Researcher: A lysine flanked by two phenylalanines on one strand marks this site on the DUF2147 domain-containing protein from Xanthocytophaga. The binder is an antibody Fv, numbered sequentially along each chain.

The target is: MIQKLLTSMLPALGLYLTLMPCLRAQSHPSLLGIWQDETHPDKLVQFFPHNGGIQGKAVSNDPAQNGKLVLKDLVWNSNTRSYQGVLISPDDDRQFLVSLTVKDVDHFYFKVKVLLFSKFFHFKRVNG

The starting design is: VH: QVQLQESGAEVMKPGASVKISCKATGYTIEFYDTEWVKQRPGHGLEWIGEIFALLGRTYYNEKFKGKATFTADTSSNTAYMQLSSLTSEDSAVYYCARNVEGFDYWGQGTTLTVSS VL: DIELTQSPATLSVTPGDSVSLSCRASQSISDYLHWYQQKSHESPRLLIKYASELQSGIPSRFSGSGSGTDFTLSINSVETEDFGMYFCQQGNRAPFTFGGGTKLEIK

Predicted structure:
């Protein structure tokens, strides 16, 4: 039974070397969950998986803002060691390329670059 | 030269609405936070809230939710604050300011008088 | 909300004196404390950002210090143009709040 399980699991586990690259690719922290703006505590975002990437929706007590998609197509980029994606303005649907850095399991920031301007947004994870 | 020019003084009746403008020159207003501040004699300076127009982000001090509404017009490089359902408690000087590591540029102030 | 308490409420001095103004926060705000001057009939003017950084165009006789909850604005050798109101403001957490102010007046 043990040898049959090992033999049948070899194709499933593939080569241990195949799993090693996947584990190394997952060395970056996950965005999934709920996060709070460190300066503006009523501004929350929830990230969730979507079509091979990550999307973020606003979490707000304002019904007009709650559930609005604010970040989309977030995909890890190992060359930049950040998530790359699109920020969506909720009022006029303008879109901006963004780079999102997860500093540790509980903190991330991103910046919006337009011409020579850069603005940083800092978020902390919400437990619960 | 960075400047913020506010609209002129207003005299309003209770229950009315007013819209105060804040025109930026020397920079593009939507790329920076615009702050709104109320000043009354005996009450000091009160932060009303802010708008970051590039992303349509607004944040209101809870004390002013339902009272103040922020908008911006990027084509005129102007921010606006609307005050609704005016009462005598709304009589004050109102400032707009740019926030870059502190409120580094301020409008000249808009005096609002609400009287019957 | 983070409360800022300024003291003294009024400070009477002669030009040439050196003075210190206090601002105390109800909880730690790290160094996210800014200082403003407001002269009669004028808008506030940013003097010091992040507790100790002098704003461009502000005379070097102004300085700031502190971190956490206790902050000080110092004016070395007060000039006649320095009389007016001084406010501290925290930018650590919304709602942003101002101190009640210190009036610097001629003795």
């Amino acid at each position: 039974m043990i040898q049959k399980l090992l033999t049948s699991m070899l194709p499933a586990l593939g080569l241990y070397l195949t799993l090693m690259p996947c584990l190394r690719a997952q060395s970056h922290p996950s965005l999934l969950g709920i996060w709070q703006d460190e300066t503006h505590p009523d501004k929350l975002v929830q990230f969730f998986p979507h079509n091979g990437g990550i999307q973020g929706k606003a979490v707000s007590n304002d019904p007009a803002q709650n559930g609005k998609l604010v970040l989309k197509d977030l995909v890890w980029n190992s060359n930049t060691r950040s998530y790359q994606g699109v920020l969506i303005s909720p009022d006029d649907d303008r879109q901006f390329l963004v780079s999102l850095t997860v500093k540790d399991v509980d903190h991330f920031y991103f910046k919006v670059k337009v011409l020579l301007f850069s603005k940083f947004f800092h978020f902390k994870r919400v437990n619960g | 030269q960075v400047q913020l020019q506010e609209s002129g003084a207003e005299v309003m009746k209770p229950g009315a609405s007013v819209k105060i403008s804040c025109k930026a020159t020397g920079y593009t207003i939507e790329f920076y936070d615009t702050e709104w501040v109320k000043q009354r004699p005996g009450h000091g300076l009160e932060w009303i809230g802010e708008i970051f127009a590039l992303l349509g982000r607004t944040y209101y001090n809870e004390k002013f939710k339902g009272k103040a509404t922020f908008t911006a017009d990027t084509s005129s490089n102007t921010a606006y604050m609307q005050l609704s359902s005016l009462t005598s408690e709304d009589s004050a000087v109102y400032y707009c300011a740019r926030n870059v590591e502190g409120f580094d540029y301020w409008g000249q102030g808009t005096t609002l008088t609400v009287s019957s | 909300d983070i409360e800022l308490t300024q003291s003294p409420a009024t400070l009477s001095v002669t030009p040439g004196d050196s003075v210190s103004l206090s601002c105390r926060a109800s909880q730690s705000i790290s160094d996210y404390l800014h200082w403003y001057q407001q002269k009669s009939h004028e808008s506030p003017r940013l003097l010091i950002k992040y507790a100790s950084e002098l704003q461009s165009g502000i005379p070097s006789r102004f300085s700031g210090s502190g971190s956490g909850t206790d902050f000080t604005l110092s004016i070395n050798s007060v000039e006649t143009e320095d009389f007016g109101m001084y406010f501290c403001q925290q930018g650590n957490r919304a709602p942003f709040t101002f101190g009640g102010g210190t009036k610097l007046e001629i003795k």

Modeller: That lysine is target K119, between F117 and F121. Every structure here, and every gain, loss or lack of change, is a computational estimate rather than a measurement. Each trial is compared with the best design so far.

Researcher: What do heavy-chain L54I and light-chain R93Q do together?

Modeller: The leucine lies against target F96, with a backbone hydrogen bond to R94, and the arginine touches target P41. Computed binding goes down. Isoleucine meets target F96 and V114, and glutamine keeps P41, but the hydrogen bond disappears, which may contribute.

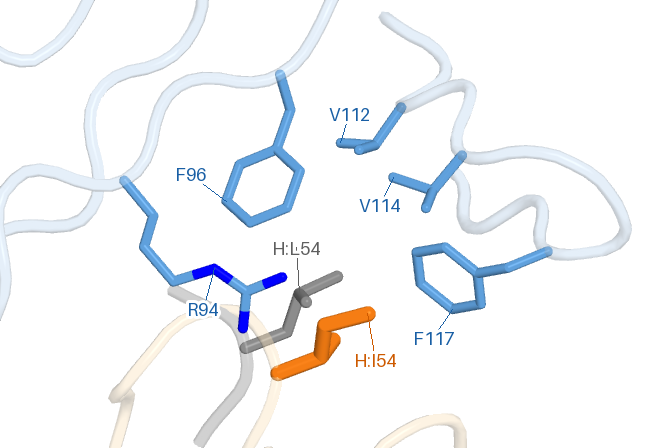
Heavy-chain L54I near target R94, F96 and V114, with the old side chain gray, the new one orange and target residues blue. Dashes in these pictures mark polar contacts in a single prediction; a bond that most other predictions lack is treated as absent in the text.

Researcher: And heavy-chain R57K?

Modeller: The arginine forms a salt bridge with target D37. Predicted binding is reduced. Lysine rests on target F121 instead, and heavy-chain T58 loses its backbone hydrogen bond to target K43. Positive charge alone seems insufficient here.

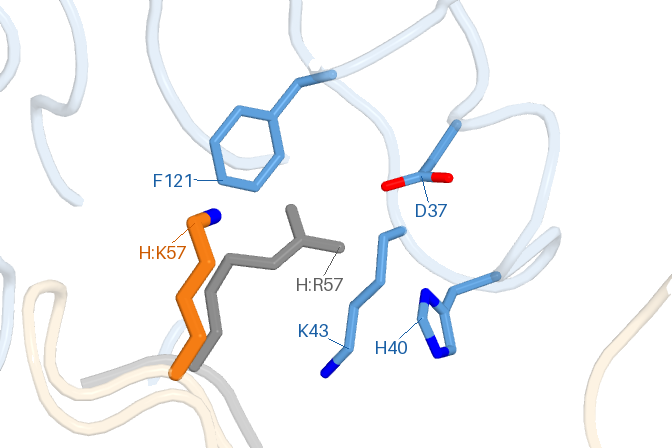
Heavy-chain R57K with target D37, K43 and F121.

Researcher: How about heavy-chain Y59N with light-chain F96V?

Modeller: The tyrosine lies along target H40, D42 and K43, and the phenylalanine against target T39. The pair is predicted to weaken binding greatly. No reliable complex emerges, perhaps because both replacements remove broad rings from this target loop.

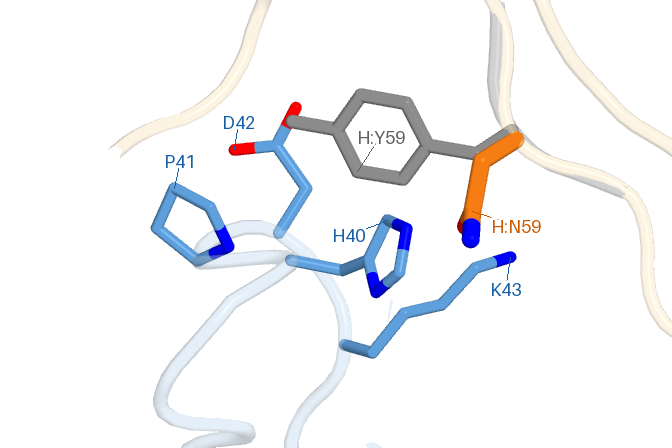
Heavy-chain Y59N overlaid on the earlier pose, beside target H40, D42 and K43.

Researcher: What follows from heavy-chain G56P and light-chain N92S?

Modeller: The glycine only grazes target S89 and D91, as the asparagine does target E38 and T39. Predicted binding is essentially unchanged, and neither replacement is kept. The new contacts are just as faint, which probably explains it.

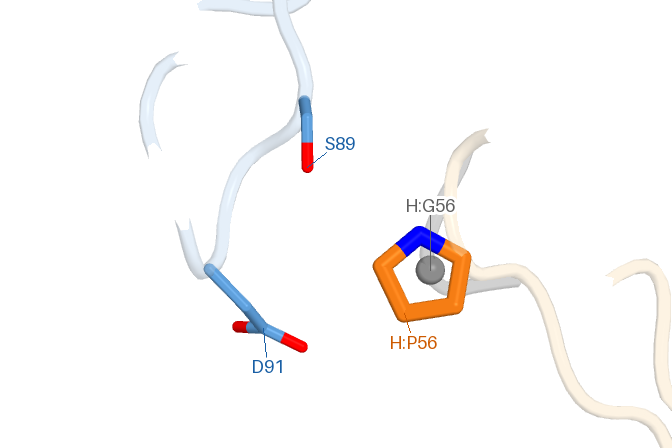
Heavy-chain G56P near target S89 and D91.

Researcher: What about heavy-chain F52Q?

Modeller: This ring sits against target F117, K119 and F121. Computed binding goes down sharply, leaving the binder's placement uncertain. A polar amide is probably a poor partner for those rings and the lysine's hydrocarbon stem.

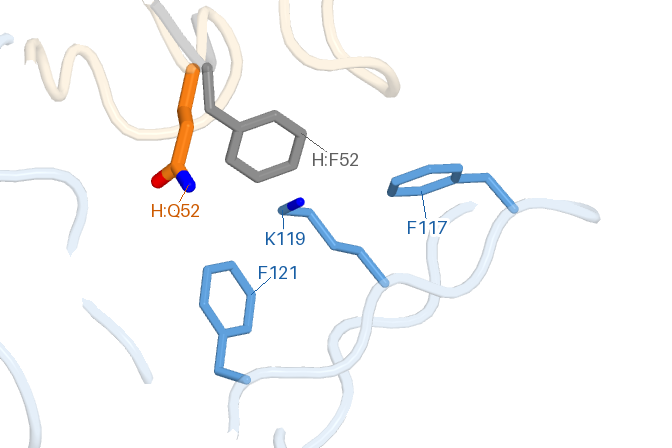
Heavy-chain F52Q overlaid on the earlier pose, with target F117, K119 and F121.

Researcher: And heavy-chain E30V with G56A?

Modeller: The glutamate pairs with target R94, while the glycine skims target S89 and D91. The combination is computed to be highly unfavorable. Valine cannot form the salt bridge, but without a dependable structure or separate replacements, the cause stays open.

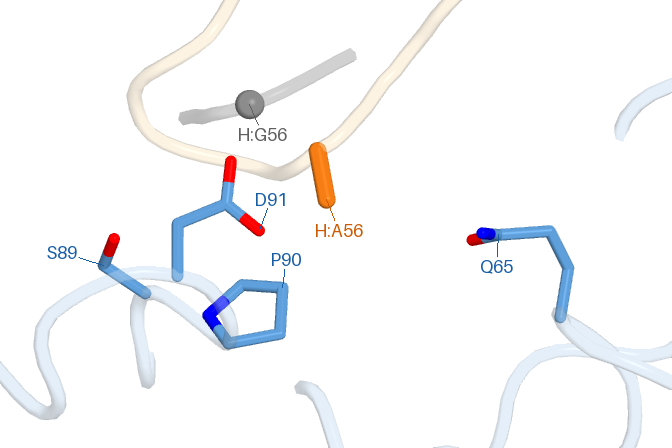
Heavy-chain G56A near target S89, P90 and D91.

Researcher: How do heavy-chain L54E and Y59N fare?

Modeller: The leucine contacts target R94 and F96, and the tyrosine target H40, D42 and K43. Predicted binding is greatly reduced. The complex has no trustworthy arrangement, and lost packing at either position could be responsible.

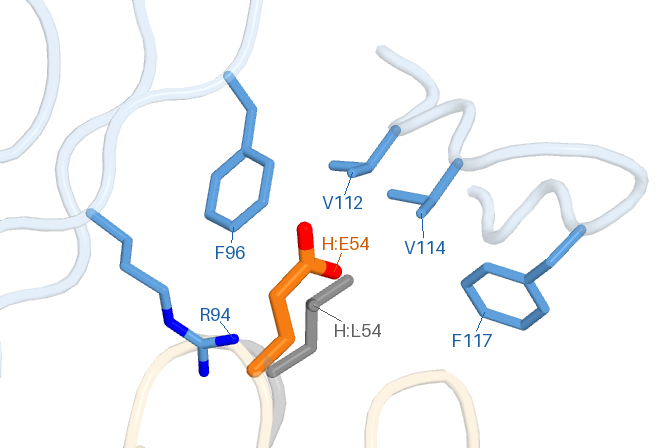
Heavy-chain L54E overlaid on the earlier pose, near target R94 and F96.

Researcher: What about heavy-chain F31L with N99R?

Modeller: The phenylalanine covers target V114 and F117, while the asparagine has no consistent partner. Computed binding goes up, and both replacements are carried forward. Leucine keeps the same hydrophobic neighbors, and arginine sits near target K119, where like charges would ordinarily repel. The contacts do not explain the gain.

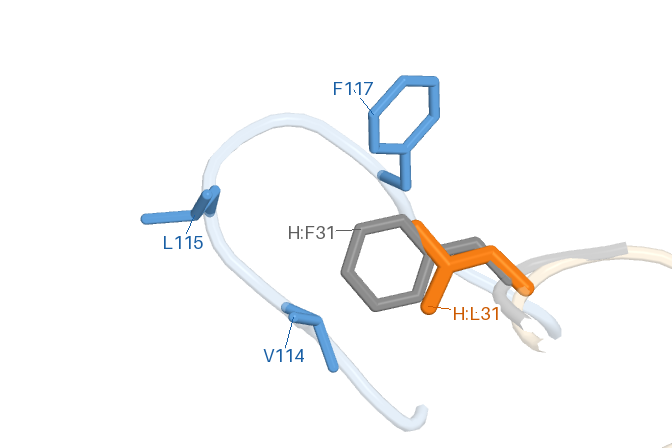
Heavy-chain F31L with target V114, L115 and F117.

Researcher: What does heavy-chain R57Y do?

Modeller: The arginine now touches target F121 as well as pairing with D37. The replacement is predicted to weaken binding. Tyrosine hydrogen-bonds to target D37 and leans on H40 and K43, apparently too little to repay the lost contacts.

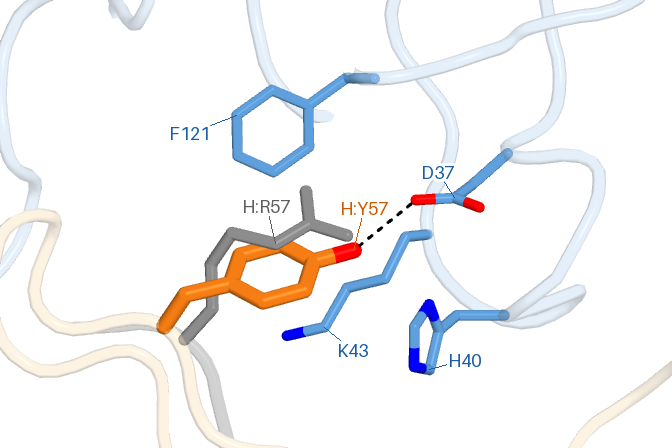
Heavy-chain R57Y among target D37, H40, K43 and F121.

Researcher: And heavy-chain E30T with Y59D?

Modeller: The glutamate bridges to target R94, and the tyrosine rests on target H40. Computed binding goes down steeply, with no convincing placement. Losing the charge pair, losing the ring or adding an acid near target D42 could each matter.

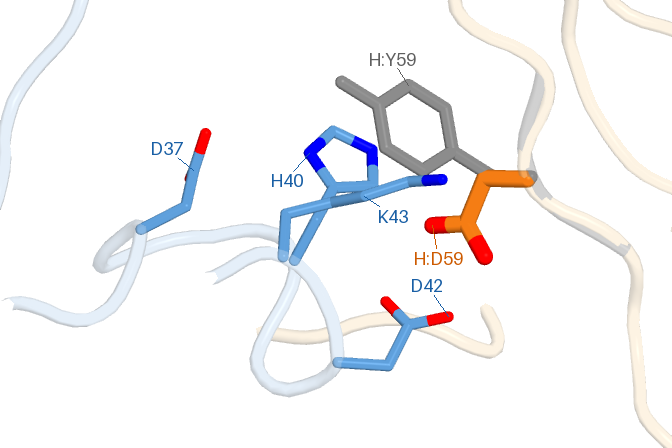
Heavy-chain Y59D overlaid on the earlier pose, beside target H40 and D42.

Researcher: How does heavy-chain D33E fare?

Modeller: The aspartate forms a salt bridge with target K119. Lengthening it is computed to be very unfavorable. The bridge survives, but the binder shifts, and heavy-chain L54 loses a backbone hydrogen bond to target S89. The extra methylene may push the surrounding interface out of register.

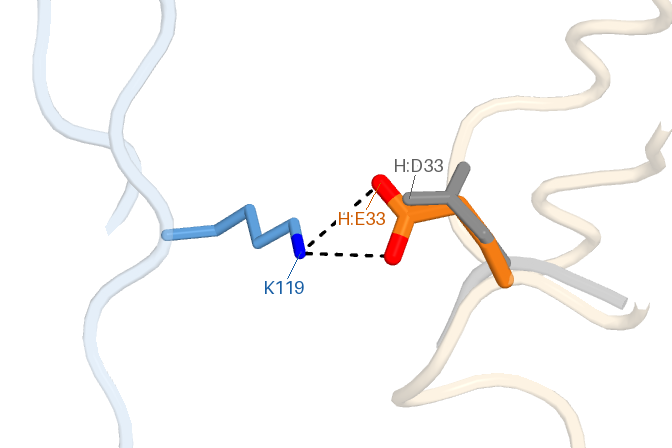
Heavy-chain D33E with target K119.

Researcher: What about heavy-chain G56S together with R57Y?

Modeller: The glycine brushes target S89 and D91, and the arginine engages target D37 and F121. Predicted binding is improved, making this the best design so far. Serine sits against target D91 and hydrogen-bonds to it. Tyrosine bonds to target D37 and contacts H40, K43 and F121. Since tyrosine alone is unfavorable on the same background, serine makes the difference, possibly by anchoring the loop. Whether it helps without tyrosine is untested.

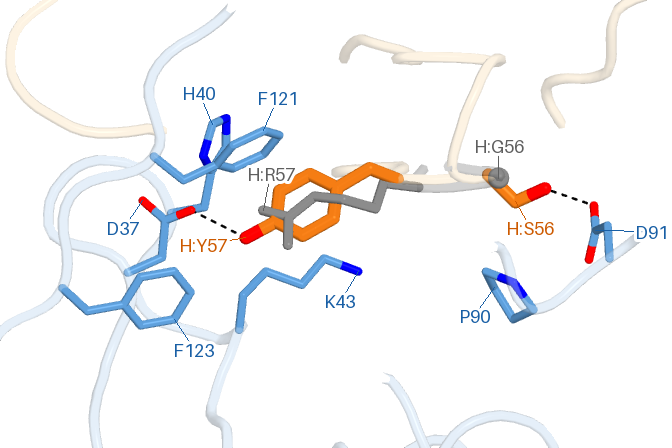
Heavy-chain G56S and R57Y with target D37, H40, K43, D91 and F121.

Researcher: And heavy-chain L54I with L55D?

Modeller: Both leucines touch target F96, and the second also reaches L87 and F121. Computed binding goes down. The binder docks differently, with isoleucine on target F120 and aspartate hydrogen-bonded to target H122. The original hydrophobic patch may reject a charge, though this trial does not separate the replacements.

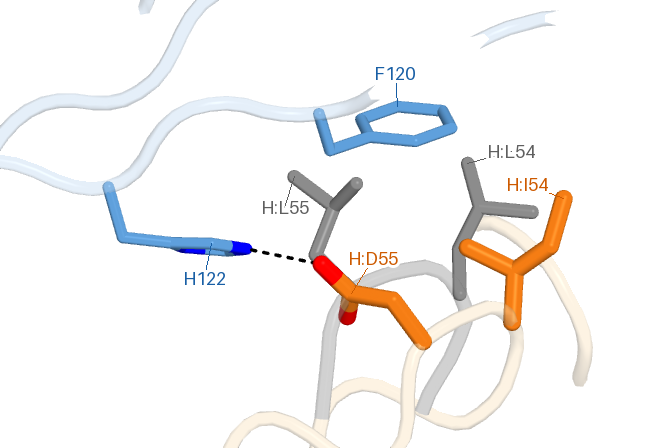
Heavy-chain L54I and L55D near target F120 and H122, with the old binder overlaid on the new pose.

Researcher: What does heavy-chain Y32V do?

Modeller: The tyrosine lies against target F117. Valine is predicted to strengthen binding and is kept. It touches the same ring, so the contacts give no clear reason, though a compact hydrophobic group may fit more easily.

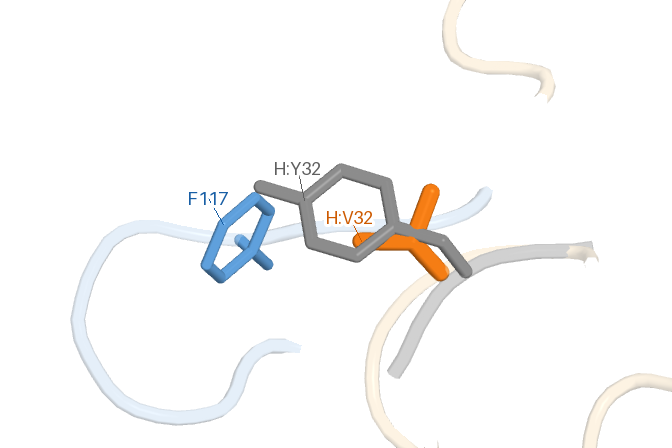
Heavy-chain Y32V beside target F117.

Researcher: And heavy-chain V32D?

Modeller: The valine's partner is target F117. Predicted binding is sharply reduced. Aspartate hardly meets that ring, although heavy-chain E50 gains packing against target H40. Tyrosine and valine both offer a nonpolar surface, which this spot seems to need.

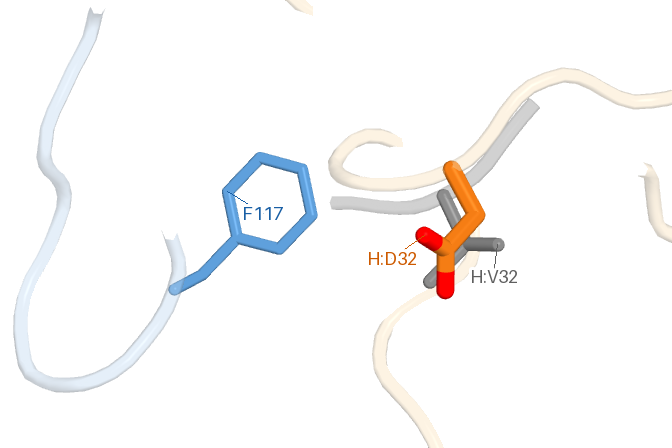
Heavy-chain V32D beside target F117.

Researcher: How about heavy-chain E30L with D33E?

Modeller: These acids pair with target R94 and K119, respectively. Computed binding goes down a long way. The new glutamate retains its bridge, but leucine scarcely reaches target R94, and heavy-chain Y57 loses target D37 and F121. Heavy-chain D33E is already very unfavorable alone, so the leucine's share is unclear.

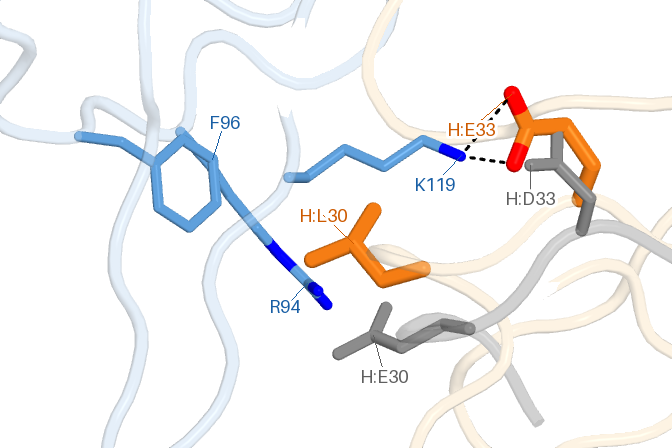
Heavy-chain E30L and D33E with target R94, F96 and K119.

Researcher: What about heavy-chain V32D with G102Q?

Modeller: The valine touches target F117, and the glycine makes no lasting target contact. The pair is predicted to weaken binding greatly. Aspartate again only grazes the ring, glutamine finds no steady partner, and heavy-chain Y57 loses contact with target H40. Given its effect alone, aspartate could account for this.

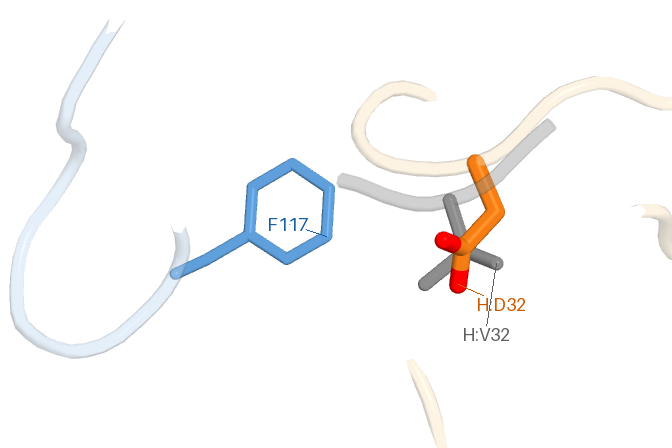
Heavy-chain V32D next to target F117.

Researcher: Which design is best overall?

Modeller: It carries heavy-chain F31L, Y32V, G56S, R57Y and N99R, with the light chain unchanged. Its predicted binding is greatly improved over the start, and its interface is modelled with confidence.

Its sequence is: VH: QVQLQESGAEVMKPGASVKISCKATGYTIELVDTEWVKQRPGHGLEWIGEIFALLSYTYYNEKFKGKATFTADTSSNTAYMQLSSLTSEDSAVYYCARRVEGFDYWGQGTTLTVSS VL: DIELTQSPATLSVTPGDSVSLSCRASQSISDYLHWYQQKSHESPRLLIKYASELQSGIPSRFSGSGSGTDFTLSINSVETEDFGMYFCQQGNRAPFTFGGGTKLEIK

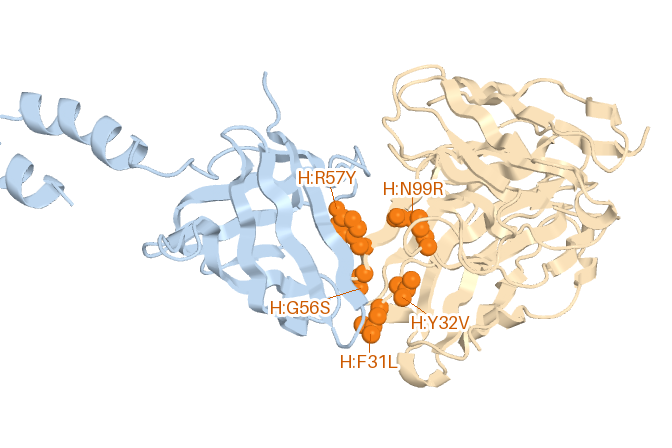
The whole final complex, with the target pale blue, the binder pale orange and side chains differing from the start as orange spheres.

Researcher: What does this target want from a binder?

Modeller: The predictions favor hydrophobic cover for its strands: heavy-chain L31 and V32 on target F117, aromatic heavy-chain F52 on target K119 and F121, and heavy-chain L54 and L55 around target F96. Beside these, they favor the short acid of heavy-chain D33 at target K119 and, less certainly, heavy-chain E30 at target R94.

Around target H40, they favor the rings of heavy-chain Y59 and Y57, the latter when accompanied by S56, although the serine's bond to target D91 is not evident in the final complex. Heavy-chain E50 and light-chain R93, A94 and F96 also hold the target's H40 loop. Heavy-chain R99 is retained with no separately shown benefit.

The predictions argue against lengthening heavy-chain D33, using lysine at heavy-chain position 57, and putting acids or amides where hydrophobic side chains meet the target.